Interviewer: The target is the folate-binding protein YgfZ from unclassified Acidobacteriota: MLKESYQLADDYTALHESAAIGAVAPRGQIAVAGPDRAAFLHGLLTNDTASLTAGRGCYAAWLTPQGRMLCDLHVLESGDMMLLDVPAADVDAVAARLEQFHFSEDVRIAPLTALRAIWIHGPSAPRMISSVANLAPREGAPYTEKFDAWLQYQNARVELGGVPSVIARIDQLGVPGFVIYADAQHEDEVSAALAAAGALHATPASLDATRLEAAYPIFGIDMTTDTIPLEAGIEDRAISLTKGCYVGQEVIIRVLHRGHGRIARRLVRLQVEGDTPLPGAKAFSGDREVGFMTSAAKSPRLGTLALGYLHRDFVEAGTAVDVQVGDIRARAHVNPPSTS

The starting design is a 94-residue minibinder: MEEIERIFEEYVELMRENKGQRRKILREVMDIILLPFVYDDDFWDLLFGLDPDDDVDFTPYDLYYGGYGDSDLTDEELDDQVRRGRKFLKKKSQ

Co-folded model of the target and the binder:
């Protein structure tokens, strides 16, 4: 019995039983303002932005015409603009690319470089937010006093510890998750208000462990510009199958219908015996290379977990593969798909 | 049409000369070819190996969109892809 298993870090425990502050990945924000914003984004992104009303949002991907990901996005309709939350490294490129598709639409596009995102996760996050937030009702926006009843990507303007903010519900870790957007000069005040309400600060190790338990992929790690959304298993939350046209749609449709959902590789979670594999660690079935790992973490609850792409013939739950870990190959088993 | 065929043949030569990089080079030429044919049913039948004249265990789709780190294309696999591509492009140039 490992002592690390028995002496759970307080922040890991808080993520599962209370709440903790921390971001799983660096993200940046872009505003898209103007009356044509919903239709403009609707023609570009994989999900339905045209149906979003104030206080609603969605998760989406932006694709090349070949169907490969440029990035993923949280899309939040606030009533007077859409807030796009994208990988931090991609903010300027995404904003510039949006302008390249901007012709006659009445929209305005700008990075929000003075904005900071503060994340809180855990079953008590809704209660802690309620104790320090005052919602500012706005015309046309859905409003509820109970943050635990919020839908995914539901959002509203709040004052959190007296700081004007936008808050959205975004579950990333298999527990209630929220992001608070506030001016950078007030970041510490927002964090302090949440901490005073009982939230701990999560370390990267505890965030990664909890993320791997939830099998949550990160663009820039588990998804790249080589990835089709169907490979990463994000289609149910990222792709509308009933909306009109978007860039790269024909590839997605052809794979689903003419290809009968045939995907060359799929991101899976694996249980690995032993230590964590490094990103890029190869997976084998006998002498045959059948995939590679993208991320891994030690979970105090579940042991060593990894996310990785495997050849479609090796993605069934229970399938055994061997993963390179240092100088050895460790036995690993494909886990059942993670469902919400 | 004639420009697409010329580009295709240039990339075939590049793949023959650059062992170890054939999957990458194949992806590059397919990125070019996909756009003019993205709505063409015959093109997608080629990609998924649905051509009734072919009996194959792997598909061009698996090679183009795959990325599971296997060894590069063998000479036999490359010859098969070239034959399929030439047949398709000849059909479309008529």
């Amino acid at each position: 019995m490992l002592k690390e298993s028995y002496q759970l870090a307080d922040d890991y425990t808080a993520l599962h039983e209370s709440a903790a502050i921390g971001a799983v990945a660096p993200r940046g924000q872009i505003a898209v303002a103007g009356p044509d914003r919903a239709a403009f984004l609707h023609g570009l992104l994989t999900n339905d932005t045209a149906s979003l009303t104030a206080g609603r949002g969605c998760y989406a991907a932006w694709l090349t015409p070949q169907g490969r990901m440029l990035c993923d996005l949280h899309v939040l309709e606030s009533g007077d603009m859409m807030l796009l939350d994208v990988p931090a490294a991609d903010v300027d490129a995404v904003a510039a690319r949006l302008e390249q598709f901007h012709f006659s639409e009445d929209v305005r596009i700008a990075p929000l470089t003075a904005l900071r995102a503060i994340w809180i996760h855990g079953p008590s996050a809704p209660r802690m937010i309620s104790s320090v937030a005052n919602l500012a009702p706005r015309e046309g926006a859905p409003y509820t006093e109970k943050f635990d009843a919020w839908l995914q990507y539901q959002n509203a303007r709040v004052e959190l510890g007296g700081v004007p903010s936008v808050i959205a519900r975004i579950d990333q870790l298999g527990v209630p998750g929220f992001v608070i957007y506030a001016d950078a000069q007030h970041e510490d005040e927002v964090s302090a208000a949440l901490a005073a309400a009982g939230a701990l600060h999560a370390t990267p190790a505890s965030l990664d462990a909890t993320r791997l338990e939830a099998a949550y992929p990160i663009f820039g790690i588990d998804m790249t510009t080589d990835t089709i959304p169907l490979e990463a298993g994000i289609e149910d939350r990222a792709i509308s199958l009933t909306k009109g046209c978007y860039v790269g749609q024909e590839v997605i449709i052809r794979v689903l219908h003419r290809g009968h959902g045939r995907i060359a590789r799929r991101l899976v979670r694996l249980q690995v015996e032993g230590d964590t594999p490094l990103p890029g660690a190869k997976a084998f079935s006998g002498d045959r290379e059948v995939g590679f790992m993208t991320s891994a973490a030690k979970s105090p609850r579940l042991g060593t977990l990894a996310l990785g792409y495997l050849h479609r013939d090796f993605v069934e739950a229970g399938t055994a593969v061997d993963v390179q870990v240092g100088d050895i190959r460790a036995r690993a088993h494909v886990n059942p798909p993670s469902t919400s | 049409m004639e420009e697409i065929e010329r580009i295709f043949e240039e990339y075939v030569e590049l793949m023959r000369e650059n062992k170890g990089q054939r999957r990458k080079i194949l992806r590059e030429v397919m990125d070019i070819i996909l756009l003019p044919f993205v709505y063409d049913d015959d093109f997608w039948d080629l990609l998924f190996g649905l051509d009734p004249d072919d009996d194959v265990d792997f598909t061009p789709y698996d090679l183009y969109y795959g990325g599971y780190g296997d060894s590069d294309l063998t000479d036999e696999e490359l010859d098969d892809q070239v034959r399929r591509g030439r047949k398709f492009l000849k059909k479309k140039s008529q």

Where do they meet?

Designer: Binder helices 2 to 4 cover the target's nonpolar Ile228, Val251, Val255 and Ile263, while binder aspartates pair with target Arg254, Arg258, Arg262 and Arg312. All structures and outcomes here are computed predictions about the interface, not measurements.

Interviewer: What do the binder mutations D31M and V38W do?

Designer: The modelled interface deteriorates sharply. Originally, binder Asp31 makes a backbone hydrogen bond with target Gln66, and Val38 rests against target Glu250. The mutant cannot be placed reliably, so its contacts are unknown.

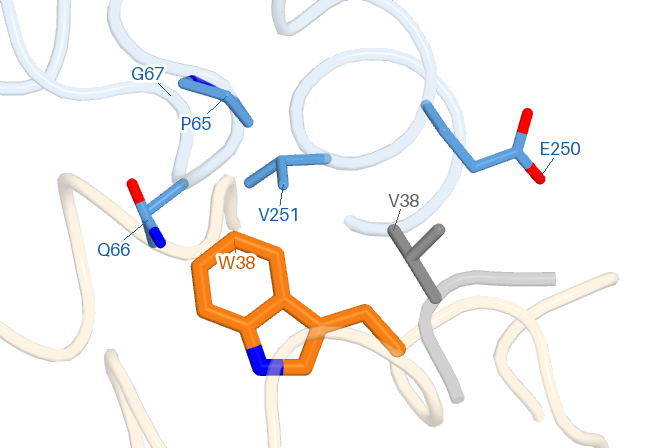
V38W overlaid on the earlier pose, with the old side chain gray, the new one orange, and target residues including Pro65 and Glu250 blue. Throughout, dashed lines are the polar contacts of just the one model drawn; the description keeps to bonds found in a majority of the models.

Interviewer: And D31Y with W44Q?

Designer: They are predicted to be very harmful, so the starting design stays. Again the pose is uncertain. Removing binder Trp44 plausibly uncovers target Val251 and Arg254, though both mutants also lose Asp31.

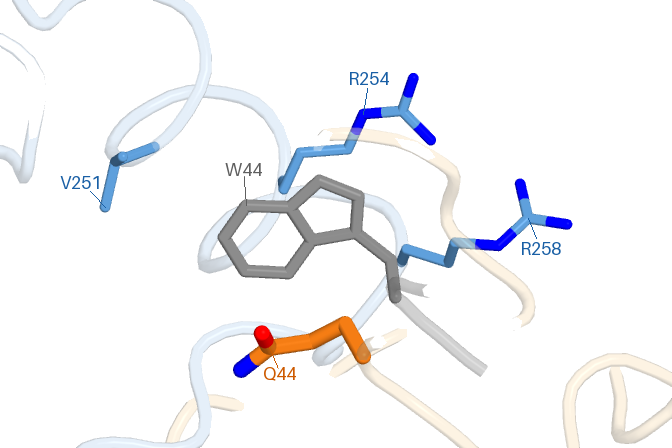
W44Q overlaid on the earlier pose, beside target Val251, Arg254 and Arg258.

Interviewer: What about Y39H and Y61F?

Designer: The modelled interface improves, making this the best design so far. Binder His39 preserves the contact with target Glu250 and the backbone hydrogen bond to Arg254. Binder Phe61 leaves target Ala264 but stays against Val255 and Ile263, which may prefer a ring without a hydroxyl. Binder Asp70 also gains a salt bridge to target Lys282. Neither mutation can be credited alone.

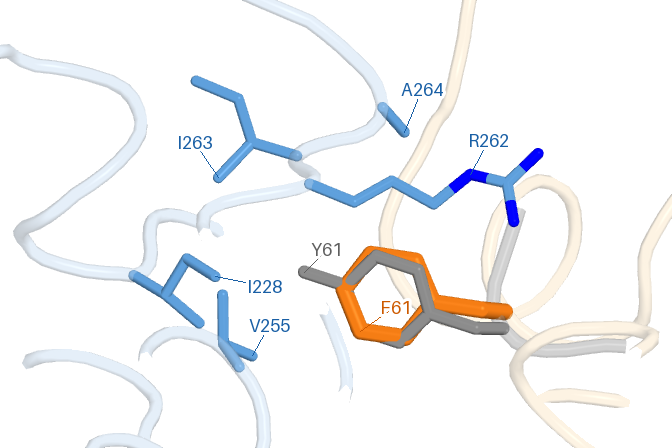
Y61F beside target Val255, Ile263 and Ala264.

Interviewer: Suppose we add F58Y and Q81F?

Designer: That is predicted to improve binding, and both carry forward. Binder Tyr58 reaches target His311, whereas phenylalanine had no lasting contact. Position 81, in helix 5, has none either way. The new contact may explain the gain, but the mutations are not separated.

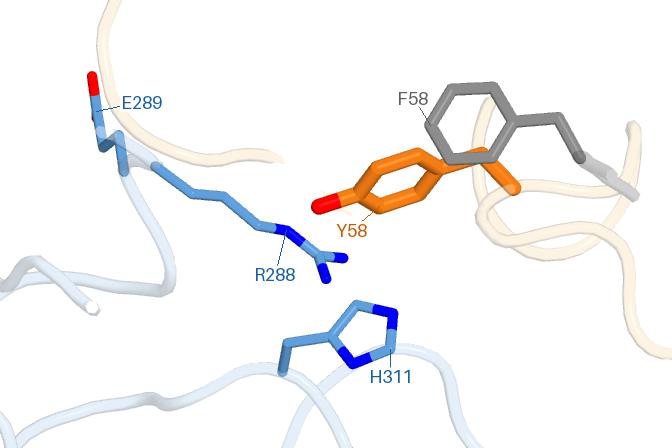
F58Y near target Glu289 and His311.

Interviewer: How do Y65Q and Y68Q fare?

Designer: They are predicted to be harmful and are dropped. Binder Tyr65 lies against target Arg68, Ile228 and Val251; glutamine instead hydrogen-bonds to target Glu231 and Ala264. Binder Tyr68 covers a target patch including Val290 and His311, which glutamine abandons for a backbone bond to Asp226. New hydrogen bonds apparently cannot replace the aromatic packing.

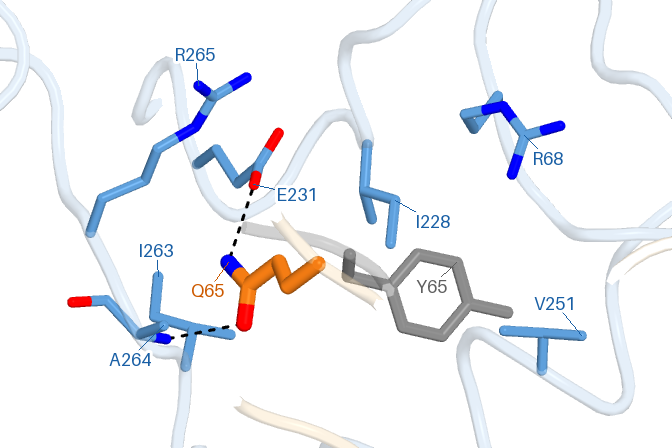
Y65Q among target Arg68, Ile228, Glu231 and Ala264.

Interviewer: And F48L with D80Y?

Designer: This pair is predicted to be helpful and joins the best design so far. Binder Phe48 has no stable contact by this stage, while leucine settles against target Arg258, perhaps fitting its aliphatic stem better. Position 80 stays off the interface. Binder Asp62 loses its salt bridge to target Arg262, so the contacts explain the gain only partly.

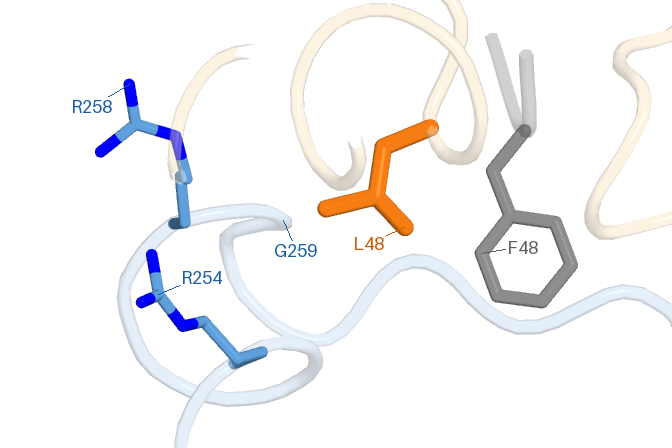
F48L near target Arg254 and Arg258, with the old binder overlaid on the new pose.

Interviewer: What happens with V38Y and D62Q?

Designer: Predicted binding is greatly impaired, so neither stays. Binder Tyr38 adds a hydrogen bond to the backbone of target Pro65, but neutral Gln62 only touches target Arg312, where aspartate formed a salt bridge. The lost charge or the bulkier loop residue could be responsible.

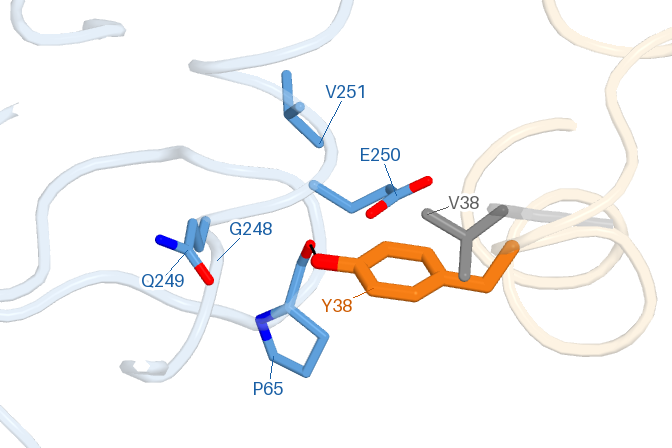
V38Y beside target Pro65 and Glu250.

Interviewer: What about L34I and G67Q?

Designer: They are predicted to be harmless but bring no gain, and are not kept. Binder Ile34 retains target Gln66 while losing Val251. Binder Gln67 bonds to target Arg265 through the backbone, as glycine does, which may explain the tolerance.

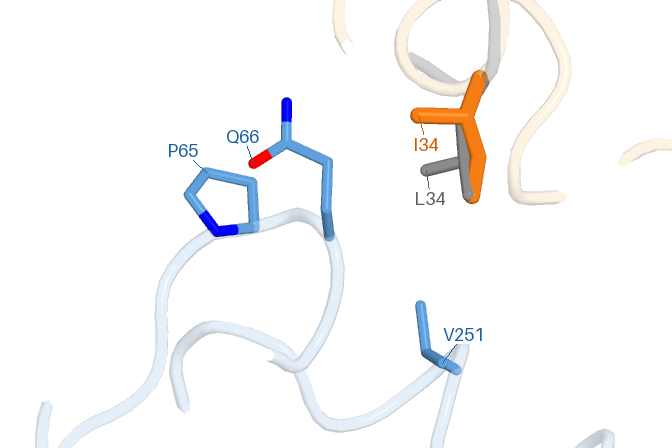
L34I near target Gln66 and Val251.

Interviewer: And D41Q with Y65W?

Designer: The modelled interface deteriorates badly, and both are discarded. Binder Asp41 forms salt bridges with target Arg254 and Arg258, which glutamine merely grazes. Binder Trp65 reaches target Val251 and Val255 but gives up tyrosine's hydrogen bond to the Gln66 backbone. Binder Tyr64 also loses its backbone bond to target Arg68.

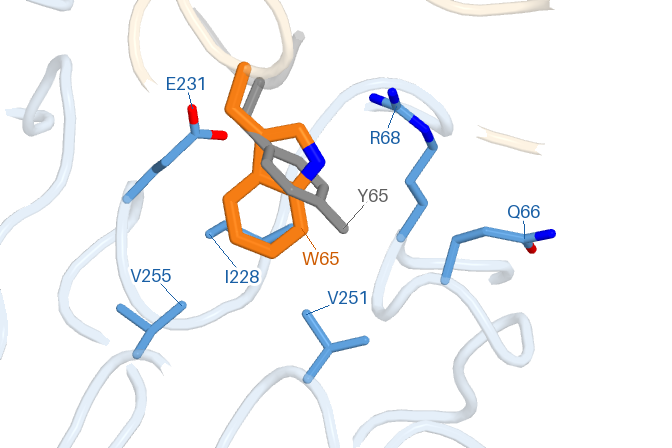
Y65W among target Gln66, Ile228, Val251 and Val255.

Interviewer: What if Y65W comes with H39N?

Designer: That is also predicted to be very harmful and is set aside. Binder Asn39 keeps the backbone bond to target Arg254 but loses Glu250. The same hydrogen bonds to target Gln66 and Arg68 disappear, which casts suspicion on tryptophan without isolating it.

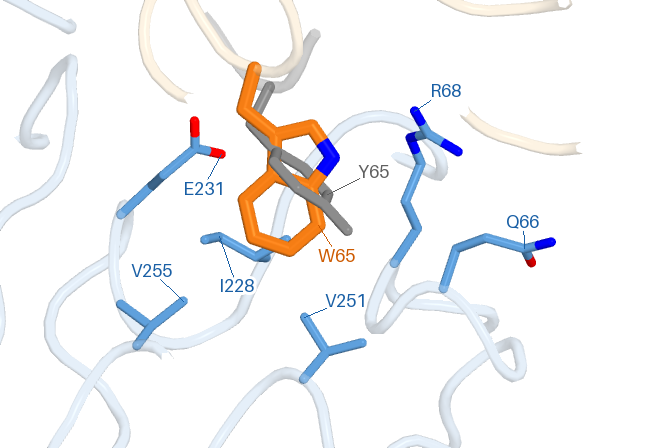
Y65W beside target Gln66, Arg68 and Ile228.

Interviewer: How about L35T and D41W?

Designer: They are predicted to impair binding, so the design is unchanged. Binder Leu35 only brushes the target, and threonine makes no lasting contact. Binder Trp41 leans on target Arg258 but cannot form aspartate's salt bridges, a likely cost. Backbone hydrogen bonds from binder Asp31 and His39 vanish too.

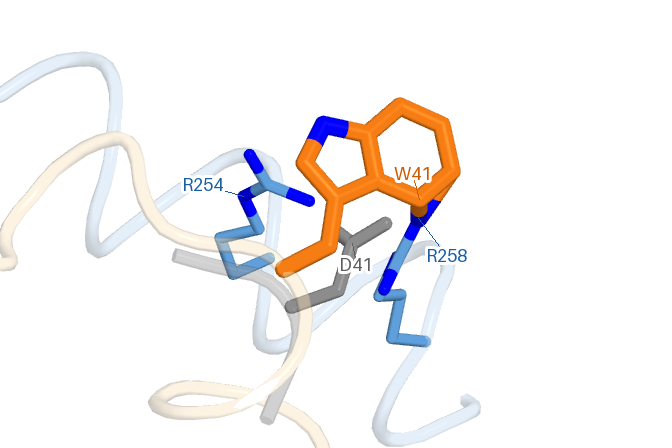
D41W beside target Arg254 and Arg258.

Interviewer: And V38N with D62V?

Designer: A large deterioration of the modelled interface rules them out. Binder Asn38 still touches target Glu250, while Val62 keeps target Ala264 but loses Arg312. That again suggests the salt bridge matters, although position 38 changes in both mutants that remove it.

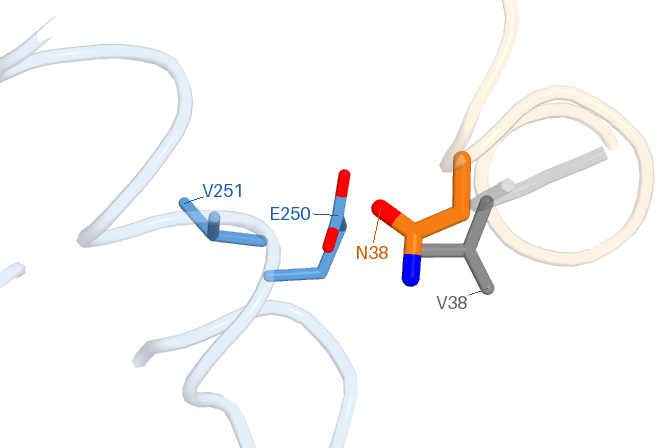
V38N near target Glu250 and Val251.

Interviewer: What do L34N and L48F do?

Designer: They are predicted to impair binding severely, so both leucines stay. Binder Asn34 loses target Val251, but so does the tolerated isoleucine, so polarity may matter more than that contact. Restored binder Phe48 touches target Arg254, Val255, Arg258 and Gly259, yet broader contact need not mean a better fit.

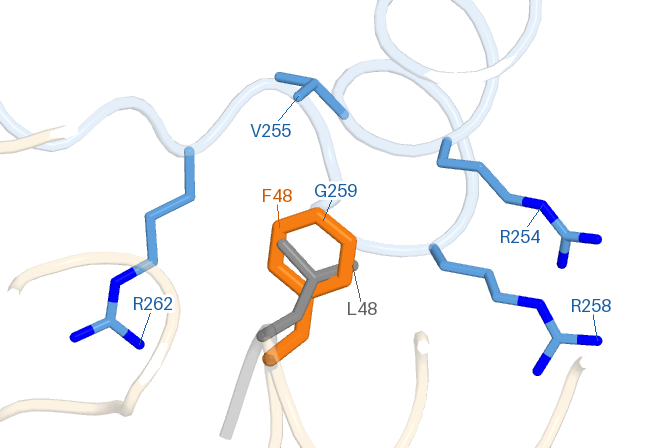
L48F among target Arg254, Val255, Arg258 and Gly259.

Interviewer: And Y64F with Y68W?

Designer: The modelled interface deteriorates, and neither is kept. Binder Phe64 preserves the backbone bond to target Arg68. Binder Trp68 holds tyrosine's patch and adds target Arg265 and Glu289. Binder Leu34 loses target Val251, but the contacts offer no clear explanation.

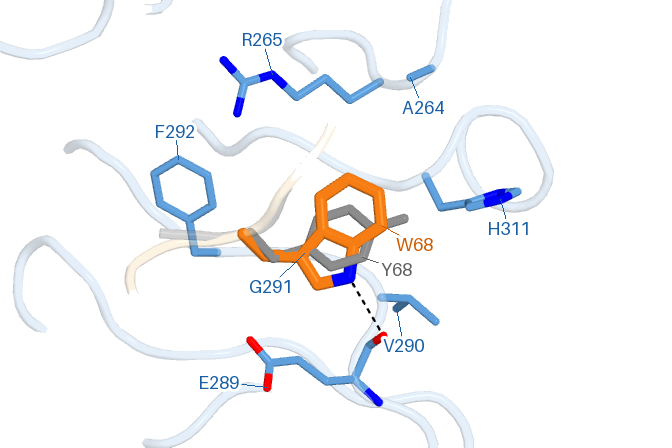
Y68W beside target Arg265, Glu289, Phe292 and His311.

Interviewer: Which design is best overall?

Designer: The one carrying Y39H, F48L, F58Y, Y61F, D80Y and Q81F, whose interface is confidently modelled and greatly improved over the start: MEEIERIFEEYVELMRENKGQRRKILREVMDIILLPFVHDDDFWDLLLGLDPDDDVDYTPFDLYYGGYGDSDLTDEELDYFVRRGRKFLKKKSQ

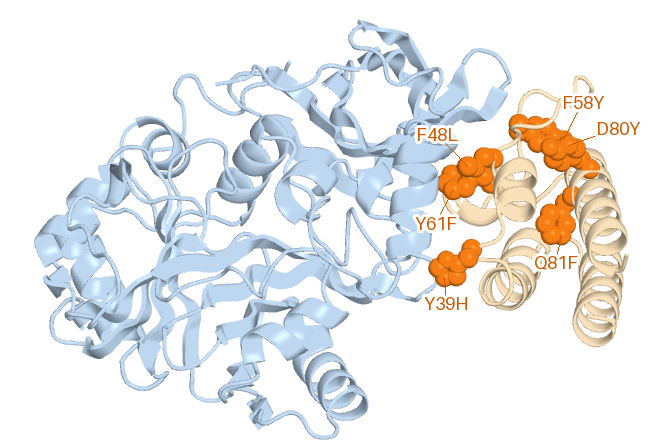
The final complex, with the target pale blue, the binder pale orange and the mutated side chains as orange spheres.

Interviewer: What does this target want from a binder?

Designer: The predictions favor acidic side chains around a nonpolar center. Binder Asp41, Asp45, Asp62 and Asp70 meet the target's arginines and Lys282, while binder Leu34, Trp44 and Phe61 cover target Val251, Val255 and Ile263. They also favor leucine at binder position 48, tyrosine at 65 for both packing and hydrogen bonding, and tyrosine at 68 against target His311. Binder Asp31 and Val38 seem best retained.

They disfavor neutralizing binder positions 41 or 62, replacing packing residues with small polar ones, and enlarging Tyr65 or Tyr68 to tryptophan. Because the mutations come in pairs, each single-position preference remains an inference.